The target was the arsenite efflux transporter metallochaperone ArsD from Pseudomonadota.

Target sequence: MKKLEIYDPAMCCSTGVCGPEVDPVLVQFAADLKWVAEQGVTVQRYNLGQEPQAFAANADVVKQMATGMDRLPVVLVDGEIVSAGIYLTRAQLAHKLGLA

Starting antibody Fv, with heavy (HC) and light (LC) chains each numbered sequentially: VH: QVQLVQSGAEMKKPGSSVKVSCKASGGTFSNYSTDWVRQAPGQGLEWMGGIIPLYGILKYAEKFQGRLTITADRATNTAYMELSSLRFEDTAIYYCARADLRGGRGLQLDYWGQGTLVTVSS VL: DIVMTQSPLSLPVTPGEPASISCRSNQSLLLSNGKSALNWYLQRPGQSPQVLIYFASNRYPGVPDRFSGSGSGTDFTLKISRVEAEDVGVYYCMQNLRAPYTFGPGTKVDIK

The two are predicted to dock like this:
Amino acid sequence: MKKLEIYDPAMCCSTGVCGPEVDPVLVQFAADLKWVAEQGVTVQRYNLGQEPQAFAANADVVKQMATGMDRLPVVLVDGEIVSAGIYLTRAQLAHKLGLA
Amino acid sequence: QVQLVQSGAEMKKPGSSVKVSCKASGGTFSNYSTDWVRQAPGQGLEWMGGIIPLYGILKYAEKFQGRLTITADRATNTAYMELSSLRFEDTAIYYCARADLRGGRGLQLDYWGQGTLVTVSS
Amino acid sequence: DIVMTQSPLSLPVTPGEPASISCRSNQSLLLSNGKSALNWYLQRPGQSPQVLIYFASNRYPGVPDRFSGSGSGTDFTLKISRVEAEDVGVYYCMQNLRAPYTFGPGTKVDIK
Repeated sequence: MKKLEIYDPAMCCSTGVCGPEVDPVLVQFAADLKWVAEQGVTVQRYNLGQEPQAFAANADVVKQMATGMDRLPVVLVDGEIVSAGIYLTRAQLAHKLGLA
Repeated sequence: QVQLVQSGAEMKKPGSSVKVSCKASGGTFSNYSTDWVRQAPGQGLEWMGGIIPLYGILKYAEKFQGRLTITADRATNTAYMELSSLRFEDTAIYYCARADLRGGRGLQLDYWGQGTLVTVSS
Repeated sequence: DIVMTQSPLSLPVTPGEPASISCRSNQSLLLSNGKSALNWYLQRPGQSPQVLIYFASNRYPGVPDRFSGSGSGTDFTLKISRVEAEDVGVYYCMQNLRAPYTFGPGTKVDIK
């Protein structure tokens, strides 16, 4: 069973979907992560503004942050970085996770 | 060697405000948080809030929301806390402490200031 | 909020003997990499706190090896293999998994 981890930039809440005017990319990404979890994948998501210790505890994530703020979100599959700086589409997530 | 030096003791009346400074010196070019922890006489430690300026992170414990303001001046490497609407139970030693987000040891508070006694009395 | 507890709250010791302090949280402190966001601090009389242990079991540089931390998740222990006179003070565990970060009530270690 695969594990998907997302290290998000600082956001007002865990998904970044806070209030009436939200980024459609973040809305779609939240839905895609729900779909991924329904496929039996363990999904964990961290928000830099709320959970900085999760970032500080991961040397690979810290290394990305040292490169720049635009390296978030950092996405890991089974502990290995598969993307940085973009929100993957559902098709990309499925591919990285071996679901299709 | 990192040092955190705080402003001096304060005598305050209930309902007033206090502002405490915390200046870091010596080797502070990494990403760091400045956290504020207080200790009432004979009591344990209480985390109040913290700031990591480079990443725009600012957090307050819920009990201080609305009366605690934490700021930082990156040009002078100085953090501040301001606590308003002071009460007798706010009498405490106020510490600043730092953690290095990118130091590889998590966000433990590895350097502490000397403490600032704030006494709230009529 | 994550509630931290410690036992005992008072620990009289004889120099040269071991000491053990327990810390518990009401929620798991596990991070995704298997480490726990649990730290130990010592506050000697009249001094600021100083860090002893991070990630439950890692000694901070310069901390004597007579101090050791163990445990994971919710149950943690700080051990001093041979207590020395300078080890007197109050020991706090602290979680920094999620804000508000919280300390245990402290364990006062005194020479008996």

None of these antibodies was made or assayed, so all structures and binding effects are predictions.

The first mutant carried HC G103->P in CDR-H3, and computed binding went down. The glycine had made no steady contact with ArsD, and the mutant could not be placed reliably, leaving the loss unexplained. The starting design remained the incumbent, the best design so far.

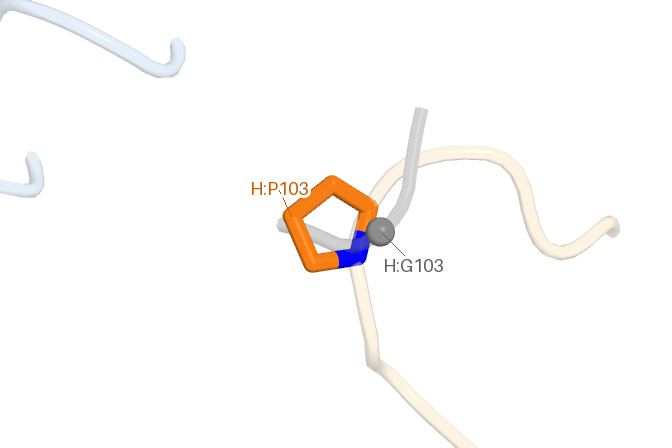
HC G103->P, with no target residue near enough to draw; close-ups show old side chains in gray, new ones in orange and target residues in blue. Dashes in these pictures mark polar contacts in a single prediction; the discussion ignores those that don't recur across predictions.

HC K59->N, in CDR-H2, was also expected to be a weaker binder and was set aside. The lysine had only grazed target G49 and Q50. Its length or charge may have mattered, but the mutant's position on the target was too uncertain to tell.

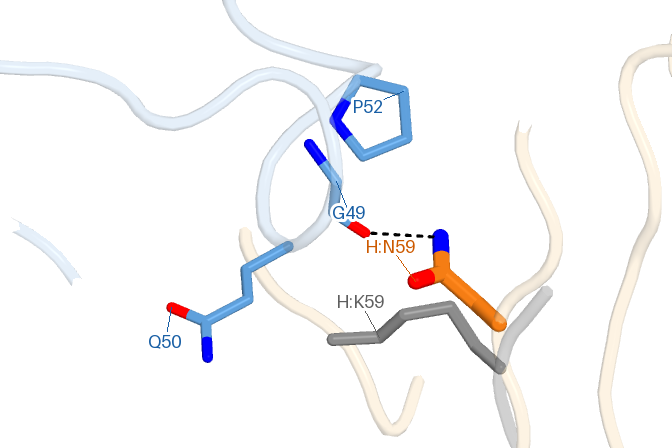
HC K59->N beside target G49, Q50 and P52.

With LC A99->Y in CDR-L3, computed binding went up. The alanine had no lasting contact, whereas the tyrosine lay against target G49, Q50 and P52 and hydrogen-bonded to Q50 through its backbone. The broad ring probably covered this loop and the start of the following helix, outweighing a lost hydrogen bond between LC S32 and target E5. This mutant became the incumbent.

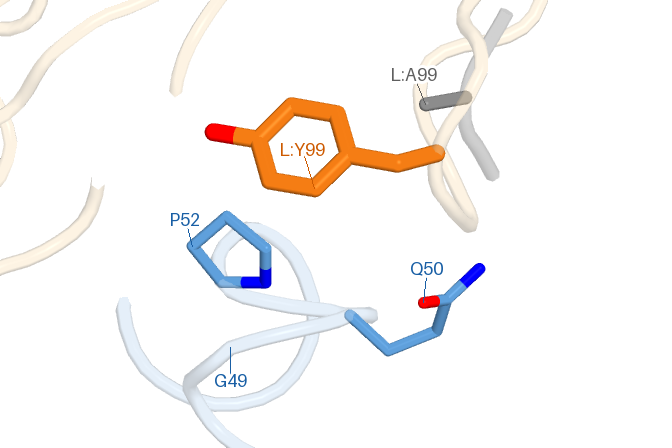
LC A99->Y with target G49, Q50 and P52.

Combining HC I57->P in CDR-H2 with LC S32->Y in CDR-L1 lowered computed binding sharply. HC I57 had rested against target L48, and LC S32 had hydrogen-bonded to target Y7. No dependable model of the complex emerged. Proline may have distorted its loop, or tyrosine crowded the target's strands, but the effects could not be separated.

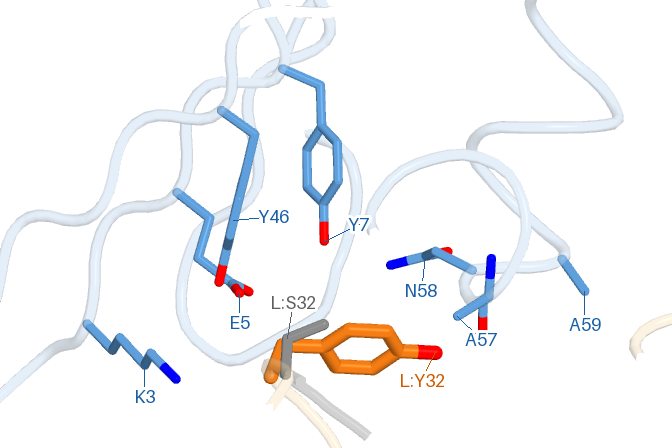
LC S32->Y, laid onto the earlier design's pose, with target K3, E5, Y7, Y46, A57, N58 and A59.

HC Y55->P, in CDR-H2, was expected to be a much weaker binder. The tyrosine had covered a hydrophobic patch formed by target L48, M65 and M69. The mutant could not be positioned with confidence; proline presumably lacked the reach to cover the patch and may have strained the loop.

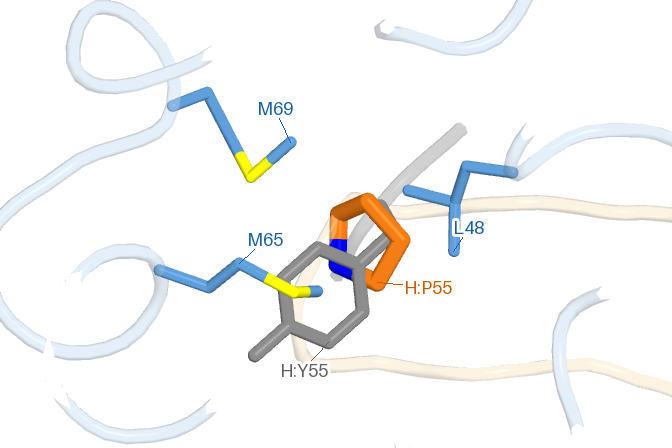
HC Y55->P with target L48, M65 and M69.

Computed binding fell with LC Y99->K. Lysine retained the backbone hydrogen bonds to target Q50 and the contact with P52, but no longer nestled against G49 and Q50, suggesting that a flexible chain replaced the ring poorly. Elsewhere, HC Y55 lost target L48, and a backbone hydrogen bond to target Q53 passed from HC L107 to HC G106. The tyrosine was kept.

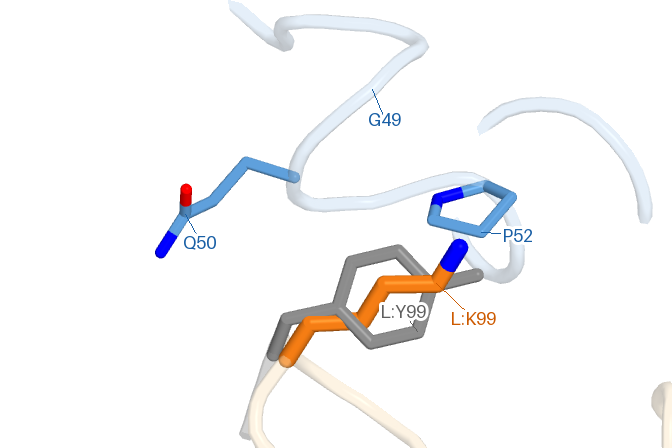
LC Y99->K with target G49, Q50 and P52.

The next mutant paired HC L107->V in CDR-H3 with LC S32->A, and computed binding held about level. Valine kept the contact and backbone hydrogen bond with target Q53 but fell short of P52 and A56. Alanine, lacking a hydroxyl, gave up the hydrogen bond to target Y7. The lost contacts appeared dispensable in this background, but the incumbent stayed.

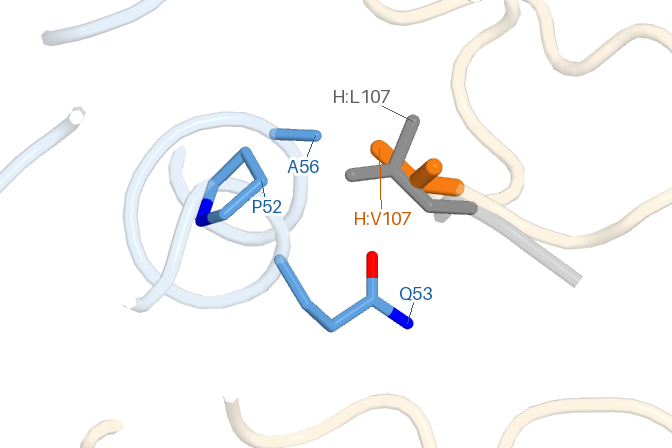
HC L107->V with target P52, Q53 and A56.

HC F29->S in CDR-H1, together with HC R102->G in CDR-H3, raised computed binding greatly. Neither position touched the target steadily in the incumbent or the mutant. Instead, LC L31 shifted from target Q53 to Y46, and LC S32 gained hydrogen bonds to target K3 and E5. Altered loop shape or flexibility may have reseated the antibody, although neither substitution could be credited alone. Both were carried forward.

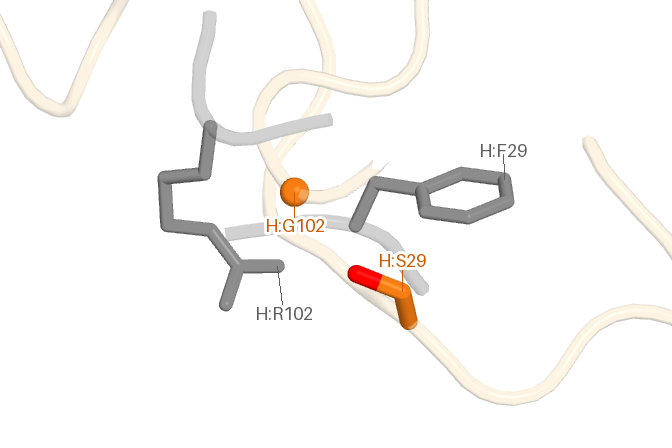
HC R102->G and HC F29->S, with no target residue near enough to draw.

For HC Y55->L, computed binding dropped steeply. Leucine touched target L48 and M65 just as tyrosine had, so the contacts did not explain the loss. The flat aromatic ring may have fitted the patch more closely than a branched aliphatic chain.

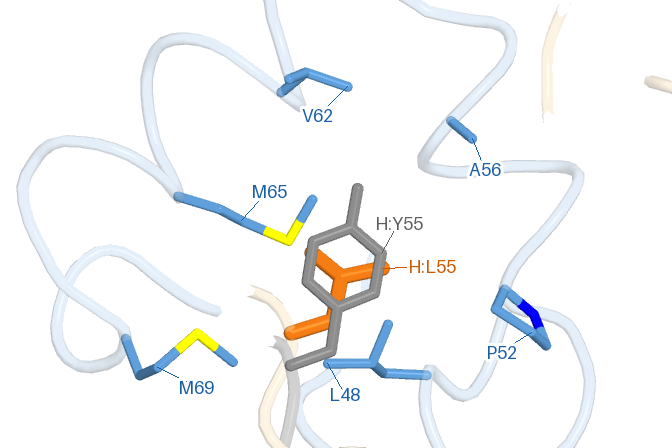
HC Y55->L with target L48, P52, A56, V62, M65 and M69.

The mutant bearing HC Y55->I and HC L107->M was likewise expected to bind far more weakly. Isoleucine kept target L48 but exchanged M65 for M69, while methionine reproduced the leucine's contacts. HC I57, LC L31 and LC Y99 lost touch with target P52, Y46 and G49, respectively. The other substitutions at HC 55 made the missing tyrosine the likelier cause, though methionine was not tested alone.

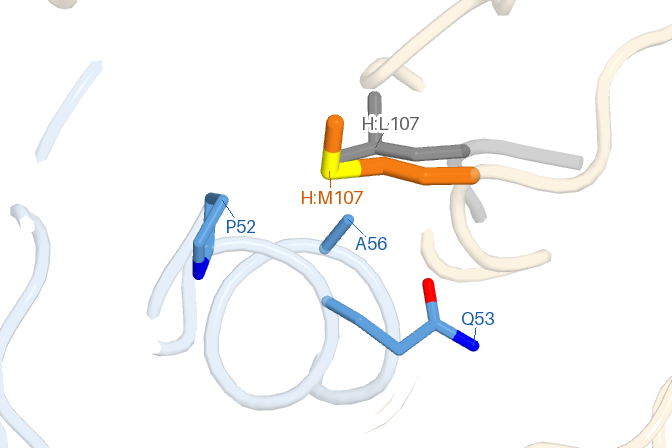
HC L107->M with target P52, Q53 and A56.

LC L31->W in CDR-L1 and LC R98->N in CDR-L3 together sent computed binding far down. Tryptophan kept target Y46 and A54 and added A57, but the short, neutral asparagine could not maintain the arginine's salt bridge with target E51. LC S32 also lost its hydrogen bond to target Y7, and LC Y99 lost target G49 and its main-chain pairing with Q50. Either the missing charge or the added bulk could have been responsible.

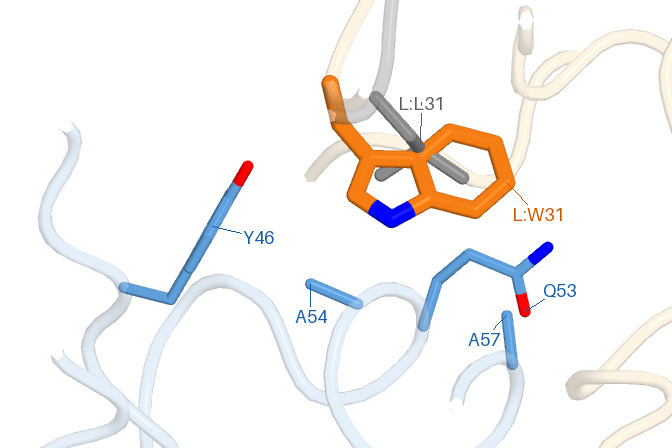
LC L31->W with target Y46, Q53, A54 and A57.

HC G103->P was then made in the current incumbent, and computed binding rose. Where glycine had no steady partner, proline sat against the helical target residues A59 and K63. HC Y55 regained target M69, while LC L31 left Y46. The contrast with the first mutant suggested a dependence on the intervening substitutions, perhaps because the adjacent HC G102 let the loop accommodate a rigid residue. The proline was retained.

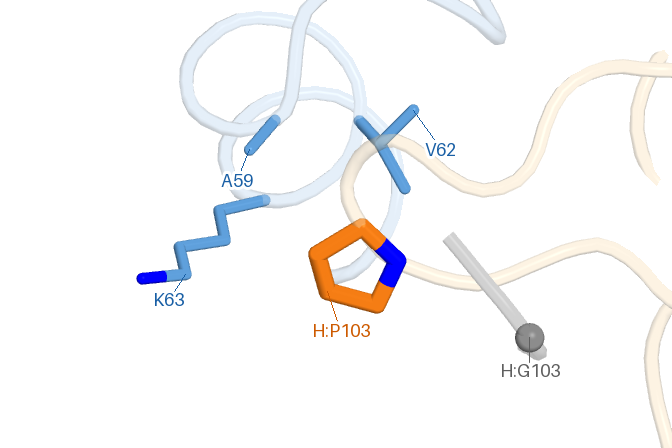
HC G103->P with target A59, V62 and K63, the old binder laid onto the new pose.

LC L30->W, in CDR-L1, left computed binding essentially unchanged. Both side chains merely brushed target Y46, so the larger ring apparently found nothing more to cover. A contact between LC F55 and target Q53 disappeared, and the incumbent stood.

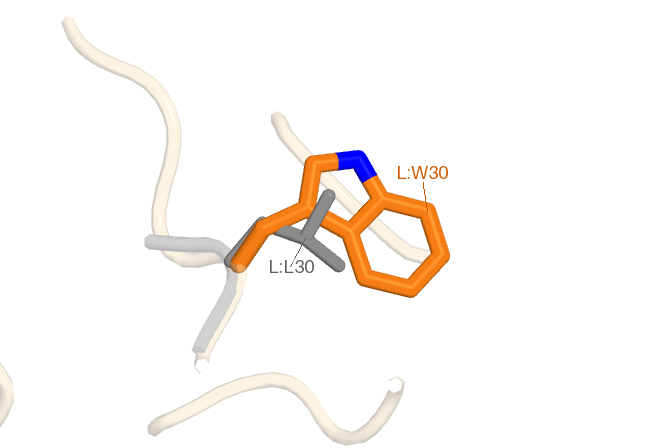
LC L30->W, with no target residue near enough to draw.

HC L54->T, in CDR-H2, was expected to bind about as well as the incumbent and was not adopted. Leucine and threonine each made only marginal contact with target M69. The neighboring HC Y55 lost its own contact with M69 at little apparent cost.

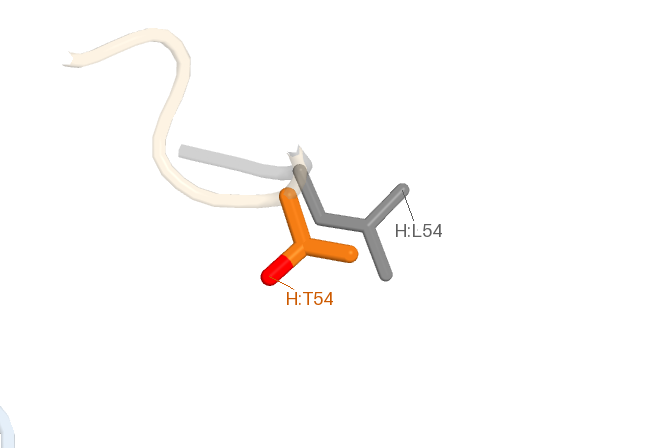
HC L54->T, with no target residue near enough to draw.

Introducing HC L107->H with LC N96->D in CDR-L3 produced a large fall in computed binding. Histidine still touched target Q53 but lost the backbone hydrogen bond to it, along with P52 and A56. Aspartate scarcely reached Q53, against which the asparagine had rested. HC I57 also lost target P52, HC K59 its hydrogen bond to Q50, and LC F55 its contact with Q53. Greater polarity and a new charge may have unsettled the surroundings of Q53, but neither substitution was isolated.

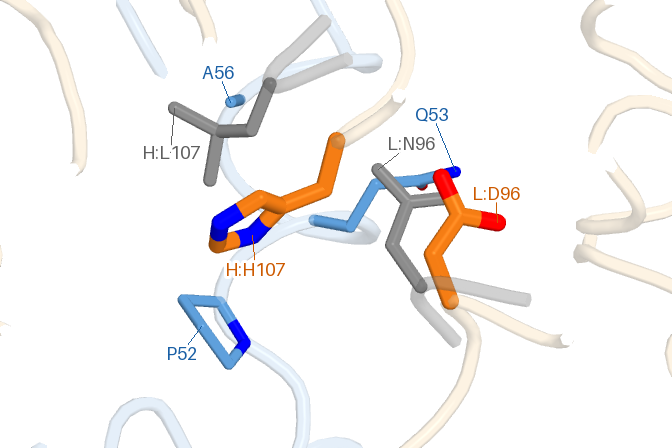
HC L107->H and LC N96->D with target P52, Q53 and A56.

Computed binding hardly moved with LC L30->T, which was not kept. Threonine, like leucine, only skimmed target Y46, although LC L31 recovered its contact there. As with tryptophan, the result suggested a tolerant position at the rim of the interface.

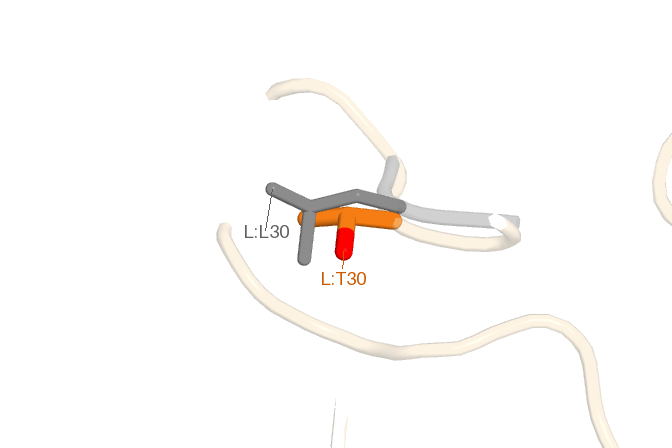
LC L30->T, with no target residue near enough to draw.

LC Y99->N was expected to be a far weaker binder. Asparagine preserved main-chain pairing with target Q50 but lost the ring's close fit over G49, Q50 and P52. HC I52 and HC I57 also came away from target P52, and HC K59 lost its hydrogen bond to Q50. Taken with alanine and lysine, this suggested that the tyrosine ring helped seat both chains around this stretch of ArsD.

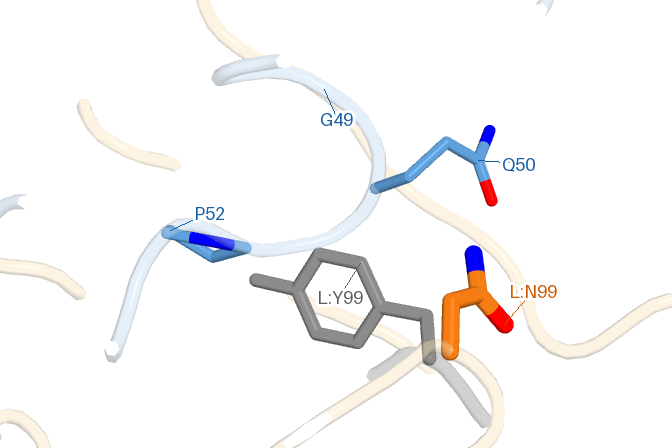
LC Y99->N with target G49, Q50 and P52.

The best design overall carried HC F29->S, HC R102->G, HC G103->P and LC A99->Y. It was expected to be a much stronger binder than the starting antibody, and its interface was modelled with confidence.

Final sequence: VH: QVQLVQSGAEMKKPGSSVKVSCKASGGTSSNYSTDWVRQAPGQGLEWMGGIIPLYGILKYAEKFQGRLTITADRATNTAYMELSSLRFEDTAIYYCARADLGPGRGLQLDYWGQGTLVTVSS VL: DIVMTQSPLSLPVTPGEPASISCRSNQSLLLSNGKSALNWYLQRPGQSPQVLIYFASNRYPGVPDRFSGSGSGTDFTLKISRVEAEDVGVYYCMQNLRYPYTFGPGTKVDIK

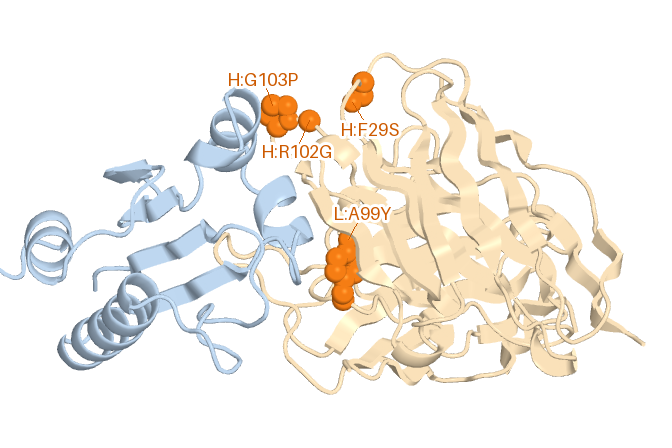
The final complex, with the target in pale blue, the binder in pale orange and side chains that differ from the start as orange spheres.

The predictions favored two tyrosines as anchors: HC Y55 over target L48, M65 and M69, and LC Y99 over target G49, Q50 and P52. Every replacement of either lowered computed binding, even an aliphatic one that kept the same partners. Around target P52 and Q53, the favored designs had nonpolar side chains at HC 52, 57 and 107 and a neutral asparagine at LC 96. They also kept long, basic side chains at HC 59 and LC 98, facing target Q50 and E51, and a small residue at LC 32 beside the target's strands, although the evidence for LC 96, 98 and 32 came from double mutants. Proline at HC 103, against target A59 and K63, was favored only in the background containing HC S29, HC G102 and LC Y99. The predictions argued against proline at HC 55 and against the combinations that put proline at HC 57, bulky rings at LC 31 or 32, or histidine and aspartate beside target Q53, while the substitutions tried at LC 30 and HC 54 offered no gain.